A minibinder against PhnG

The target was PhnG from Alicyclobacillus, a protein of the C-P lyase system that bacteria use to break down phosphonates.

Target sequence: MDTRQRTKILSEISLRELQPWMVQVKRMADIQVIKPPQMGLVMMRAKESVEQEVFNAGEVLVSECAVMVDGQLGYGVITEKDLERVHALAVLDAIFHANNSKWEALQKELDAWLLEQEGQQDESWRRDFAKIQRSLVNFDLLEEVDND

Starting 94-residue binder: NALPNLDIDLEIWSFPLPDGTLALEIEITINGDTFHVRIRIKKDGDEYTFEASIPGDGNGNIVLESVRFDDDGDLVLTFRNGDRTFELILRFLR

The two are predicted to dock like this:
């Protein structure tokens, strides 16, 4: 599944669809807030190659949250004002990283649900993309990350 | 050459994947050309590792050549337009 398809799918998952999973998690463990749901900022700068000048390219508001569930840290980030949804995303991130066997059933159910959502949105995305009629240049460039 | 009219739209989304990683999806639109960048964020204990991929690119003359994190921890995207390049540098402020 390519990034374009996944980005569209993830952007369409609503708080209402996330809420049943949140109820299940809250029944099984306490959710400790590490970084409360809050607005953050992404600063954009541009640097052109000839003069090596750096220009401000703008700023984008984001929502972010960090939680702890059963000792597992989880993060959420989105580019919109939706503090409740970003909290839910952070909680689900923590659950997917959890190593405790009590989460295995929920993780399997979440995996199946996410794959189902991804498949449904993927077909909608393909219909919309076919309307644009551009062949994708499938260029997969892997860069070294986090190796200072 | 400067970027005189920076018509840049940015959409960022995070969601856990079935394999237990966090996907950070970044959609960048530059002068009507749309690019997608995926950064997989994997937790290993208290540390994060990042993997970036460019699964496809836009419809115009601009090509996304590379994605990396620099020494300051900023996400740096290098674009080429013909024989010129420019960098878009994203700093996440907490």
């Amino acid at each position: 599944m390519d990034t374009r398809q996944r980005t569209k799918i993830l952007s369409e998952i609503s708080l209402r669809e996330l809420q049943p999973w949140m109820v299940q998690v809250k029944r099984m463990a306490d959710i400790q807030v590490i970084k409360p749901p809050q607005m953050g900022l992404v600063m954009m700068r541009a640097k052109e190659s000839v003069e090596q000048e750096v220009f401000n390219a703008g700023e984008v508001l984001v929502s972010e949250c960090a939680v702890m569930v059963d000792g597992q840290l989880g993060y959420g980030v989105i580019t919109e004002k939706d503090l409740e949804r970003v909290h839910a995303l952070a909680v689900l991130d923590a659950i997917f990283h959890a190593n405790n066997s009590k989460w295995e059933a929920l993780q399997k159910e979440l995996d199946a649900w996410l794959l189902e959502q991804e498949g449904q949105q993927d077909e909608s995305w393909r219909r919309d993309f076919a309307k644009i009629q551009r062949s994708l240049v499938n260029f997969d460039l892997l860069e070294e990350v986090d190796n200072d | 050459n400067a970027l005189p009219n920076l018509d840049i739209d940015l959409e960022i989304w995070s969601f856990p994947l079935p394999d237990g990683t966090l996907a950070l999806e970044i959609e960048i639109t530059i002068n009507g050309d749309t690019f997608h960048v995926r950064i997989r964020i994997k937790k290993d204990g208290d540390e994060y590792t990042f993997e970036a991929s460019i699964p496809g690119d836009g419809n115009g003359n601009i090509v996304l050549e590379s994605v990396r994190f620099d020494d300051d921890g900023d996400l740096v995207l290098t674009f080429r337009n013909g024989d010129r390049t420019f960098e878009l540098i994203l700093r996440f402020l907490r």

The site spanned the target's sheet and neighbouring helices. The binder's seventh strand paired with the target backbone from L41 to S49, while its first strand lay by target V77 and T79, near the N-terminal helix. All structures and binding effects here are model predictions, and experiments might show otherwise. Each round applied swaps to the best binder so far, the incumbent.

The first round tried L93R, replacing a leucine that rested on target L41 and M43. The prediction was weaker binding. Arginine kept the backbone hydrogen bond to L41 but lost both side-chain contacts, and the pose shifted. That greasy patch probably suited leucine better.

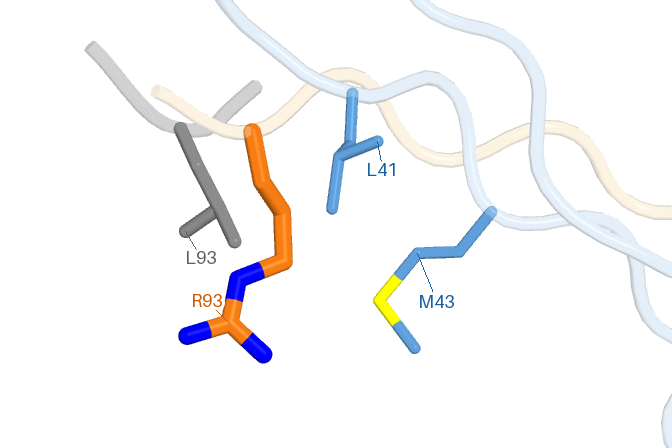
L93R beside target L41 and M43, with the old side chain gray, the new one orange and target residues blue. The close-ups each come from a single predicted structure, whose polar contacts are dashed; the text follows the consensus of the predictions, so the two can differ.

Next came L17Y, where leucine only grazed target F96. Predicted binding held, and the incumbent stayed. The pose moved, but tyrosine found no lasting partner, suggesting a peripheral position.

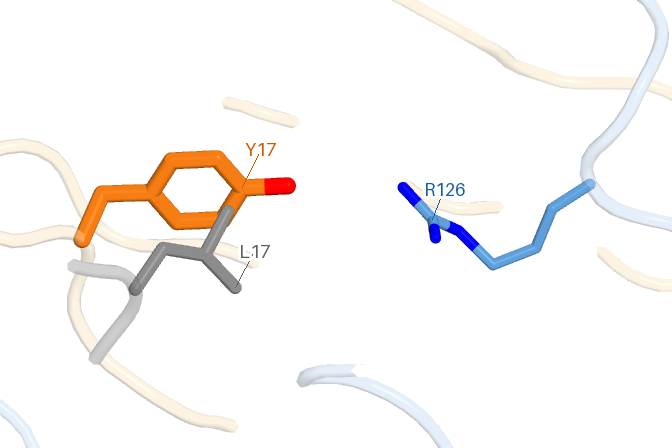
L17Y with target R126, the old binder overlaid on the new pose.

Round three combined S14G, L22I and L24R. Binder S14 hydrogen-bonded to target V77, L22 lay against Y75, and L24 brushed V77. This variant was a keeper, predicted to bind better. In a shifted pose, glycine gave up the V77 bonds, isoleucine reached L73 as well as Y75, and arginine made a salt bridge to E64 and a hydrogen bond to Y75. Those polar links plausibly helped, though no swap was isolated.

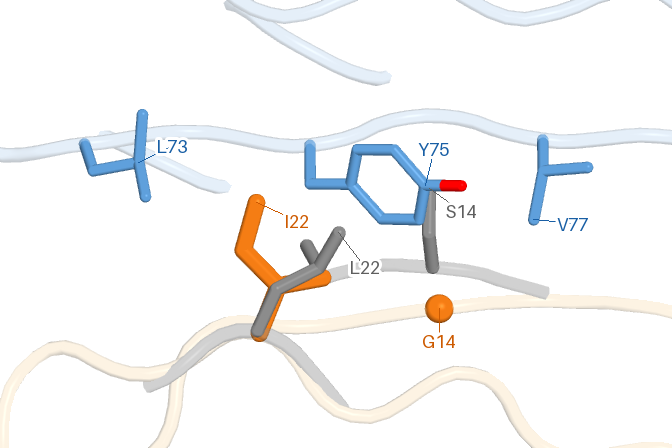
S14G and L22I with target L73, Y75 and V77, the old binder overlaid on the new pose.

N5D, R24K and E25L followed. Binder N5 had no steady partner, R24 held target E64 and Y75, and E25 paired with target R4. The binder bearing them was predicted to engage far less tightly than the incumbent. It could not be placed reliably, so disruption of the two salt bridges is only a guess at the cause.

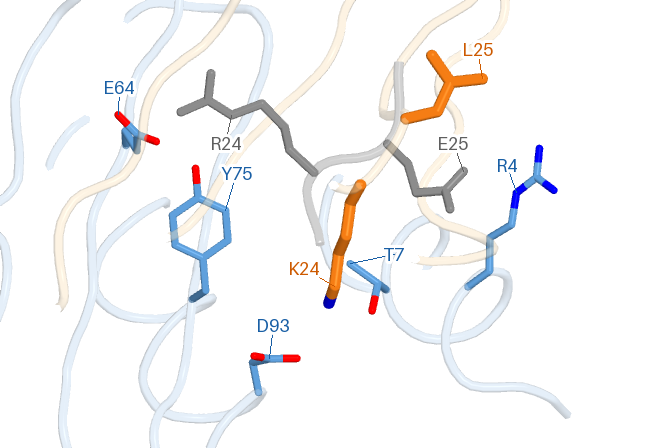
R24K and E25L near target R4, E64 and Y75, the variant overlaid on the earlier pose.

Round five made E11D, T85E and R91F. Binder E11 sat near the like-charged target E12, T85 bonded to S49, and R91 paired with the M43 backbone close to R45. This version was expected to bind less tightly. Aspartate gained links to target K8 and T79 but remained near E12, glutamate lost a bond to S49, and phenylalanine settled on M43 and R45 as binder I89 lost R45. These mixed changes leave the cause unclear.

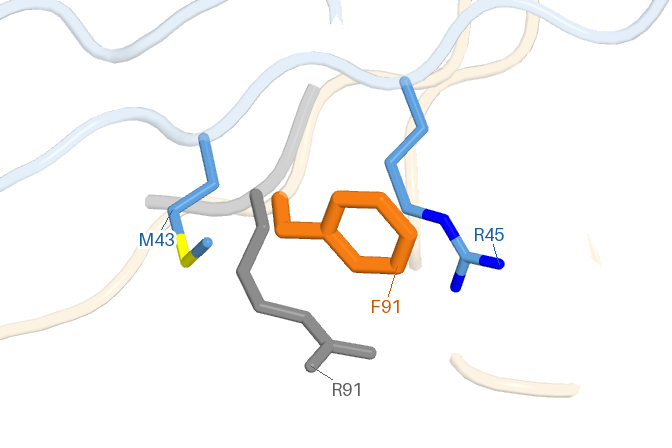
R91F with target M43 and R45.

L3K altered a loop leucine lying against target E48. The predicted call was no real change, and the incumbent remained. Lysine paired with target E51 and touched F139, perhaps trading one modest contact for another.

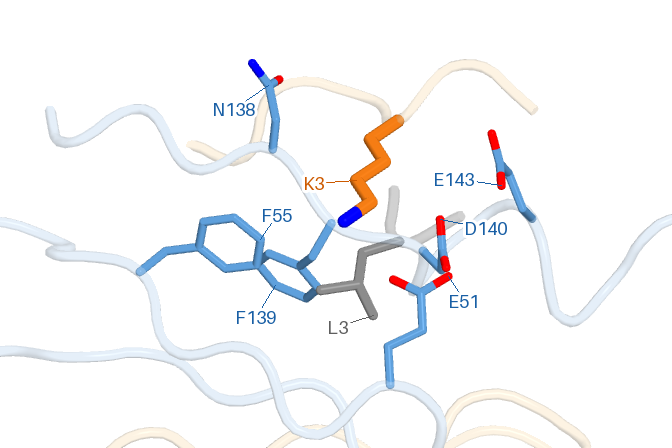
L3K near target E51, F55 and F139, the old binder overlaid on the new pose.

Then came N1G, P4S and L10H. Binder N1 and P4 had no stable contacts, whereas L10 sat on target M44 and V60. Modelled binding worsened sharply, and no dependable pose emerged. Polar histidine on a hydrophobic patch is the natural suspect, though it was not tested alone.

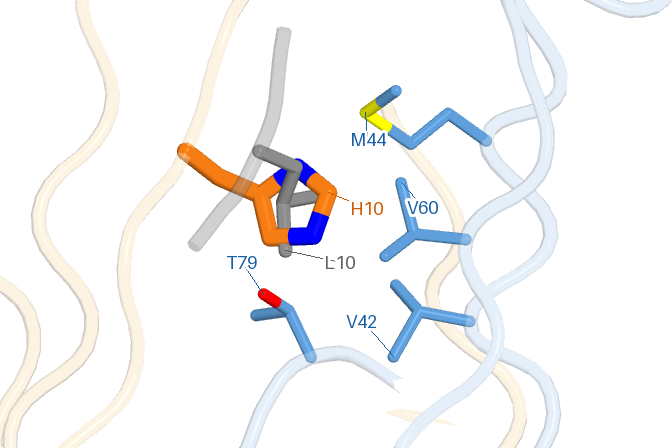
L10H with target V42, M44, V60 and T79.

Round eight brought R24G, E27D and R94E. Both arginines paired with target E64, R24 also bonding to Y75 and R94 to Q38, while binder E27 paired with K8. The variant was dropped for weaker predicted binding. Glycine touched nothing steadily, aspartate switched to target R4, and glutamate gained K35 but faced E64. Replacing both of that acid's partners and adding a like charge probably hurt.

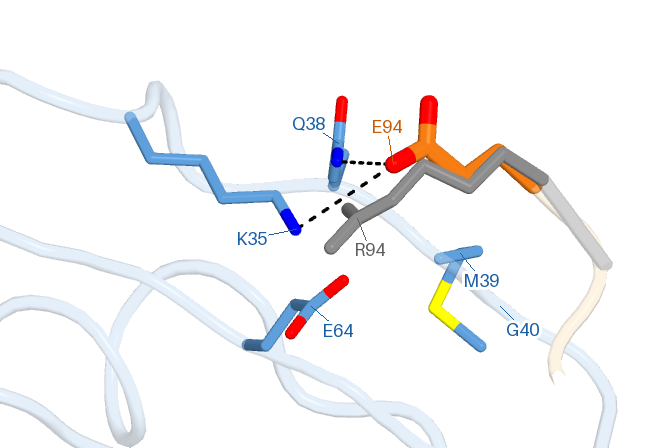
R94E with target K35, Q38 and E64.

L93I returned to the leucine on target L41 and M43. This binder was modelled to engage about as tightly as the incumbent, which stayed. Isoleucine preserved both contacts and the backbone bond, consistent with a patch that accepts either hydrophobic shape.

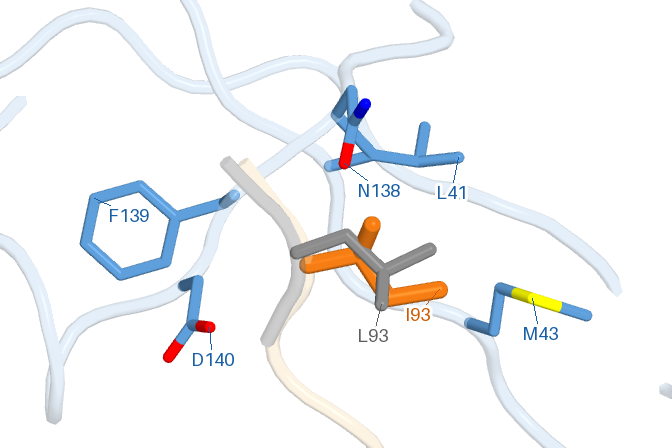
L93I with target L41 and M43.

F86W, L90V and R94G came together. Binder F86 skimmed target K47 and E48, L90 covered V42 and M44, and R94 contacted Q38 and E64. Expected binding was about level, so none was retained. Tryptophan remained marginal, valine kept only M44, and glycine lost the polar links. R94 thus looked dispensable, at least with binder R24 present.

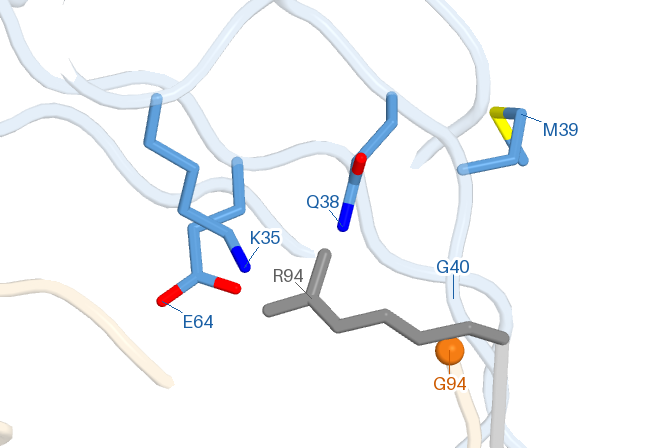
R94G with target K35, Q38, G40 and E64.

Round eleven tried D9I, L10I and L90F. Binder D9 had no regular partner, L10 touched target M44 and V60, and L90 touched V42 and M44. The prediction was much weaker binding, without a trustworthy pose. Both leucine replacements were hydrophobic, so shape around M44 may matter, although losing D9 could also have contributed.

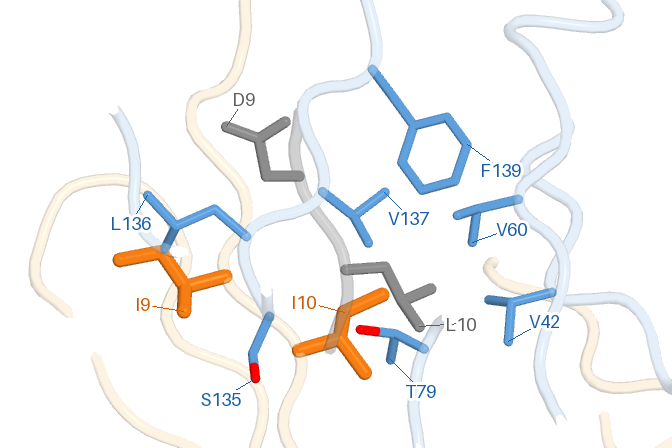
L10I and D9I with target V42, V60, T79 and F139.

E11K reversed the charge on the binder glutamate beside target E12. Predicted binding improved, making this the incumbent. Lysine formed a salt bridge with E12, hydrogen-bonded to target S11 and lay against K8, while binder W13 gained a bond to the R4 backbone. Turning repulsion into attraction is the likely explanation, and here the swap stood alone.

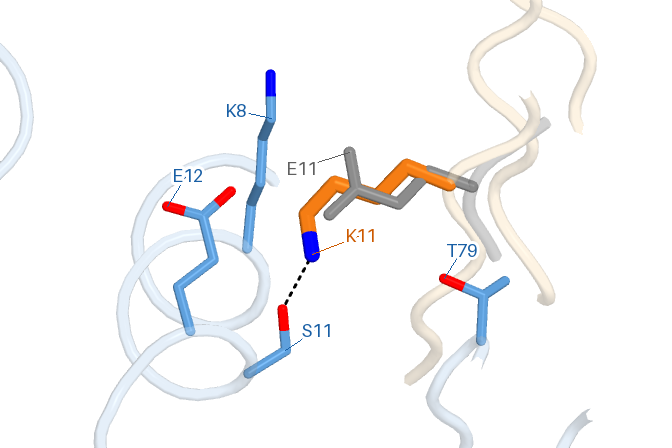
E11K with target K8, S11, E12 and T79.

Next were L3Q, I8A and K11E. Binder L3 rested on target E48 and F55, I8 on M44, and K11 paired with E12. The variant was discarded, with far poorer predicted binding. The pose shifted, glutamine kept only F55, alanine scarcely reached M44, and glutamate lost the lysine's helix contacts. Undoing the charge pair probably contributed, but the size of the fall suggests that lost packing mattered too.

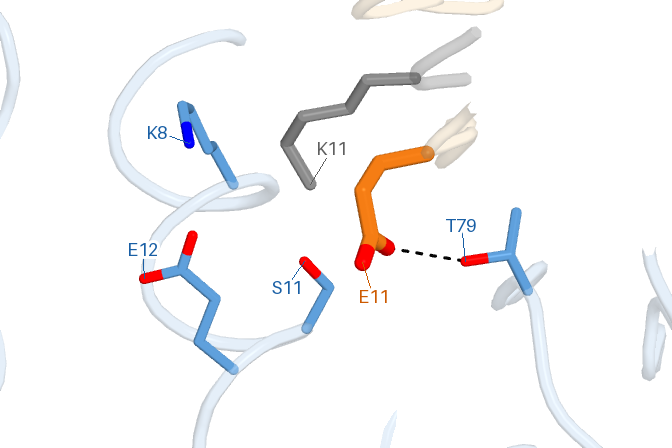
K11E with target K8, S11, E12 and T79.

Round fourteen made I12F, W13Y and P16A. Binder I12 lay on target V77 and T79, W13 on R4, T7 and K8, and P16 on L73 and H97. The resulting binder was predicted to engage more tightly and became the incumbent. Phenylalanine reached across V42, V62 and V77, and tyrosine lay along T7, K8 and S11. Alanine, which has the amide hydrogen that proline lacks, made backbone hydrogen bonds to D93 and H97. Fuller packing and the new bonds could both have helped, even as binder I8 lost touch with M44.

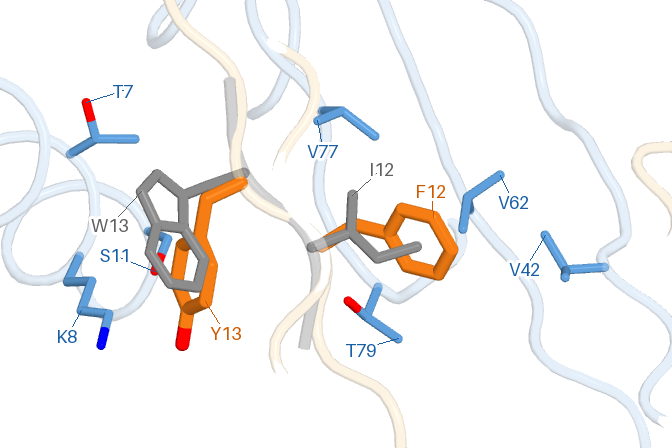
I12F and W13Y with target T7, K8, S11, V42, V62 and V77.

E25Q, R91E and L93R followed. Binder E25 paired with target R4, R91 sat near R45, and L93 covered L41 and M43. Computed binding roughly matched the incumbent's, which was kept. Glutamine lost its salt bridge, glutamate gained one with R45, and arginine this time retained contact with M43. The new charge pair may have offset the cost seen with L93R alone.

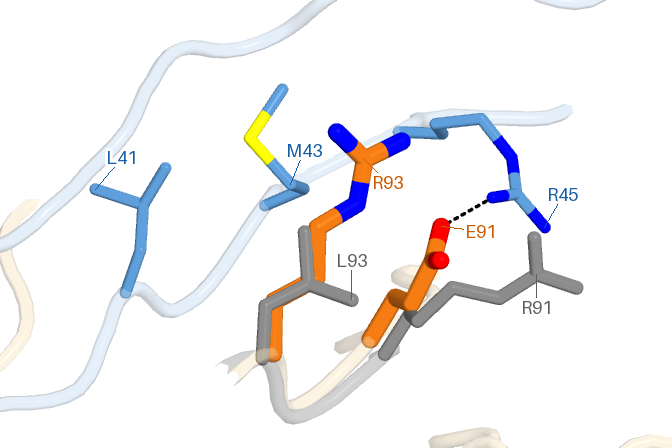
R91E and L93R with target L41, M43 and R45.

Round sixteen combined P4K, L10F and F15D. Binder P4 was free of steady contacts, L10 sat on target M44 and V60, and F15 lay against T3, R4 and T7. The predicted call was a large loss of binding. Lysine touched F55 and phenylalanine kept both of leucine's partners, but aspartate retained only T3 and approached target D93. That repulsion is a plausible cause, as is extra bulk at binder position 10.

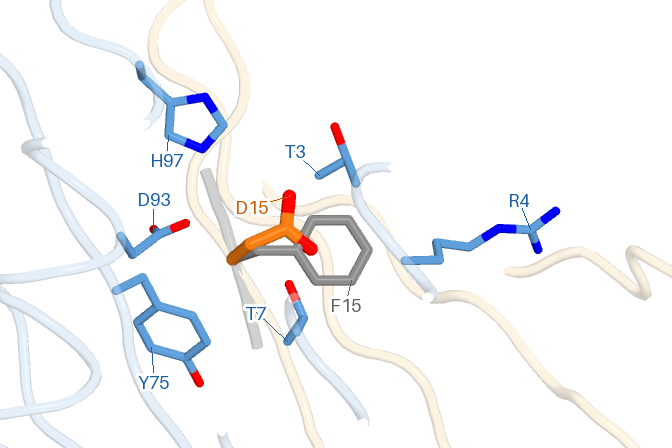
F15D with target T3, R4, T7 and D93.

Then came F15H, L88Y and I89Y. Binder F15 touched the target's N-terminal helix, L88 grazed M44 and R45, and I89 paired with and rested on R45. Predicted binding held steady, leaving the incumbent in place. Histidine kept T3 and T7, binder Y88 reached target A46 and A57, and Y89 preserved the R45 contacts. Rings appeared tolerable at all three positions.

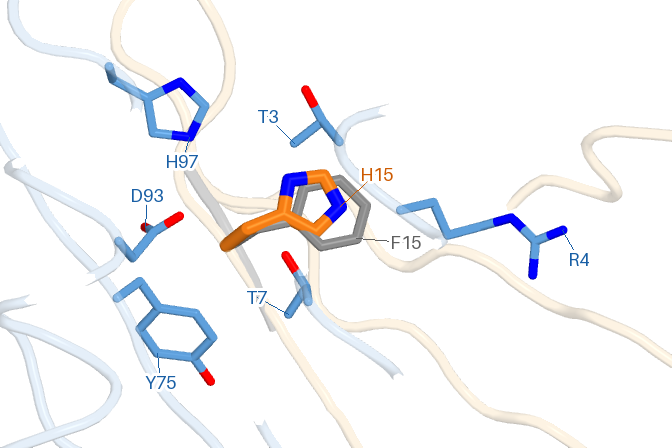
F15H with target T3, R4, T7 and D93.

The best design was the one from round fourteen, carrying S14G, L22I, L24R, E11K, I12F, W13Y and P16A. It was predicted to bind far better than the start, with a confidently modelled interface.

Final sequence: NALPNLDIDLKFYGFALPDGTIAREIEITINGDTFHVRIRIKKDGDEYTFEASIPGDGNGNIVLESVRFDDDGDLVLTFRNGDRTFELILRFLR

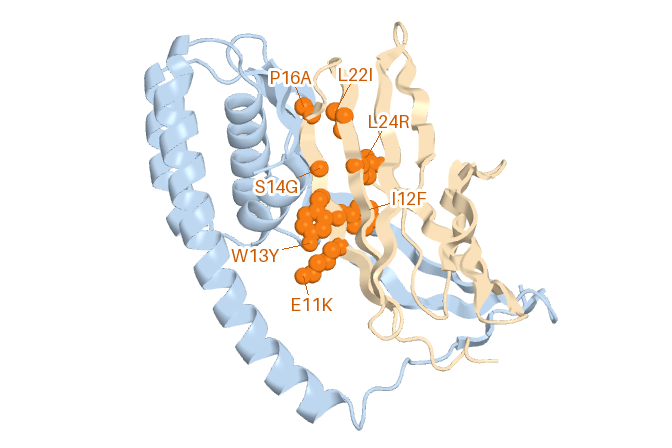
The final complex, with the target pale blue, the binder pale orange and side chains that differ from the start as orange spheres.

The predictions favor a binder that pairs its backbone along target L41 to S49 and covers the neighbouring hydrophobic surface. That means leucine or isoleucine at binder position 93 over L41 and M43, phenylalanine at 12 over V42, V62 and V77, and leucine at 10 over M44 and V60. Every variant replacing that last leucine fared far worse, though always with other swaps. Rings at binder 13 and 15 suit the N-terminal helix, and alanine at 16 leaves the backbone able to bond near target D93 and H97.

Among charges, the clearest predicted preference is lysine at binder 11, opposite target E12. Arginine at 24, facing E64 and Y75, also looks worth keeping, on less direct evidence. The modelling argues against acids beside target E12, E64 or D93, and against arginine at binder 93 as a lone change.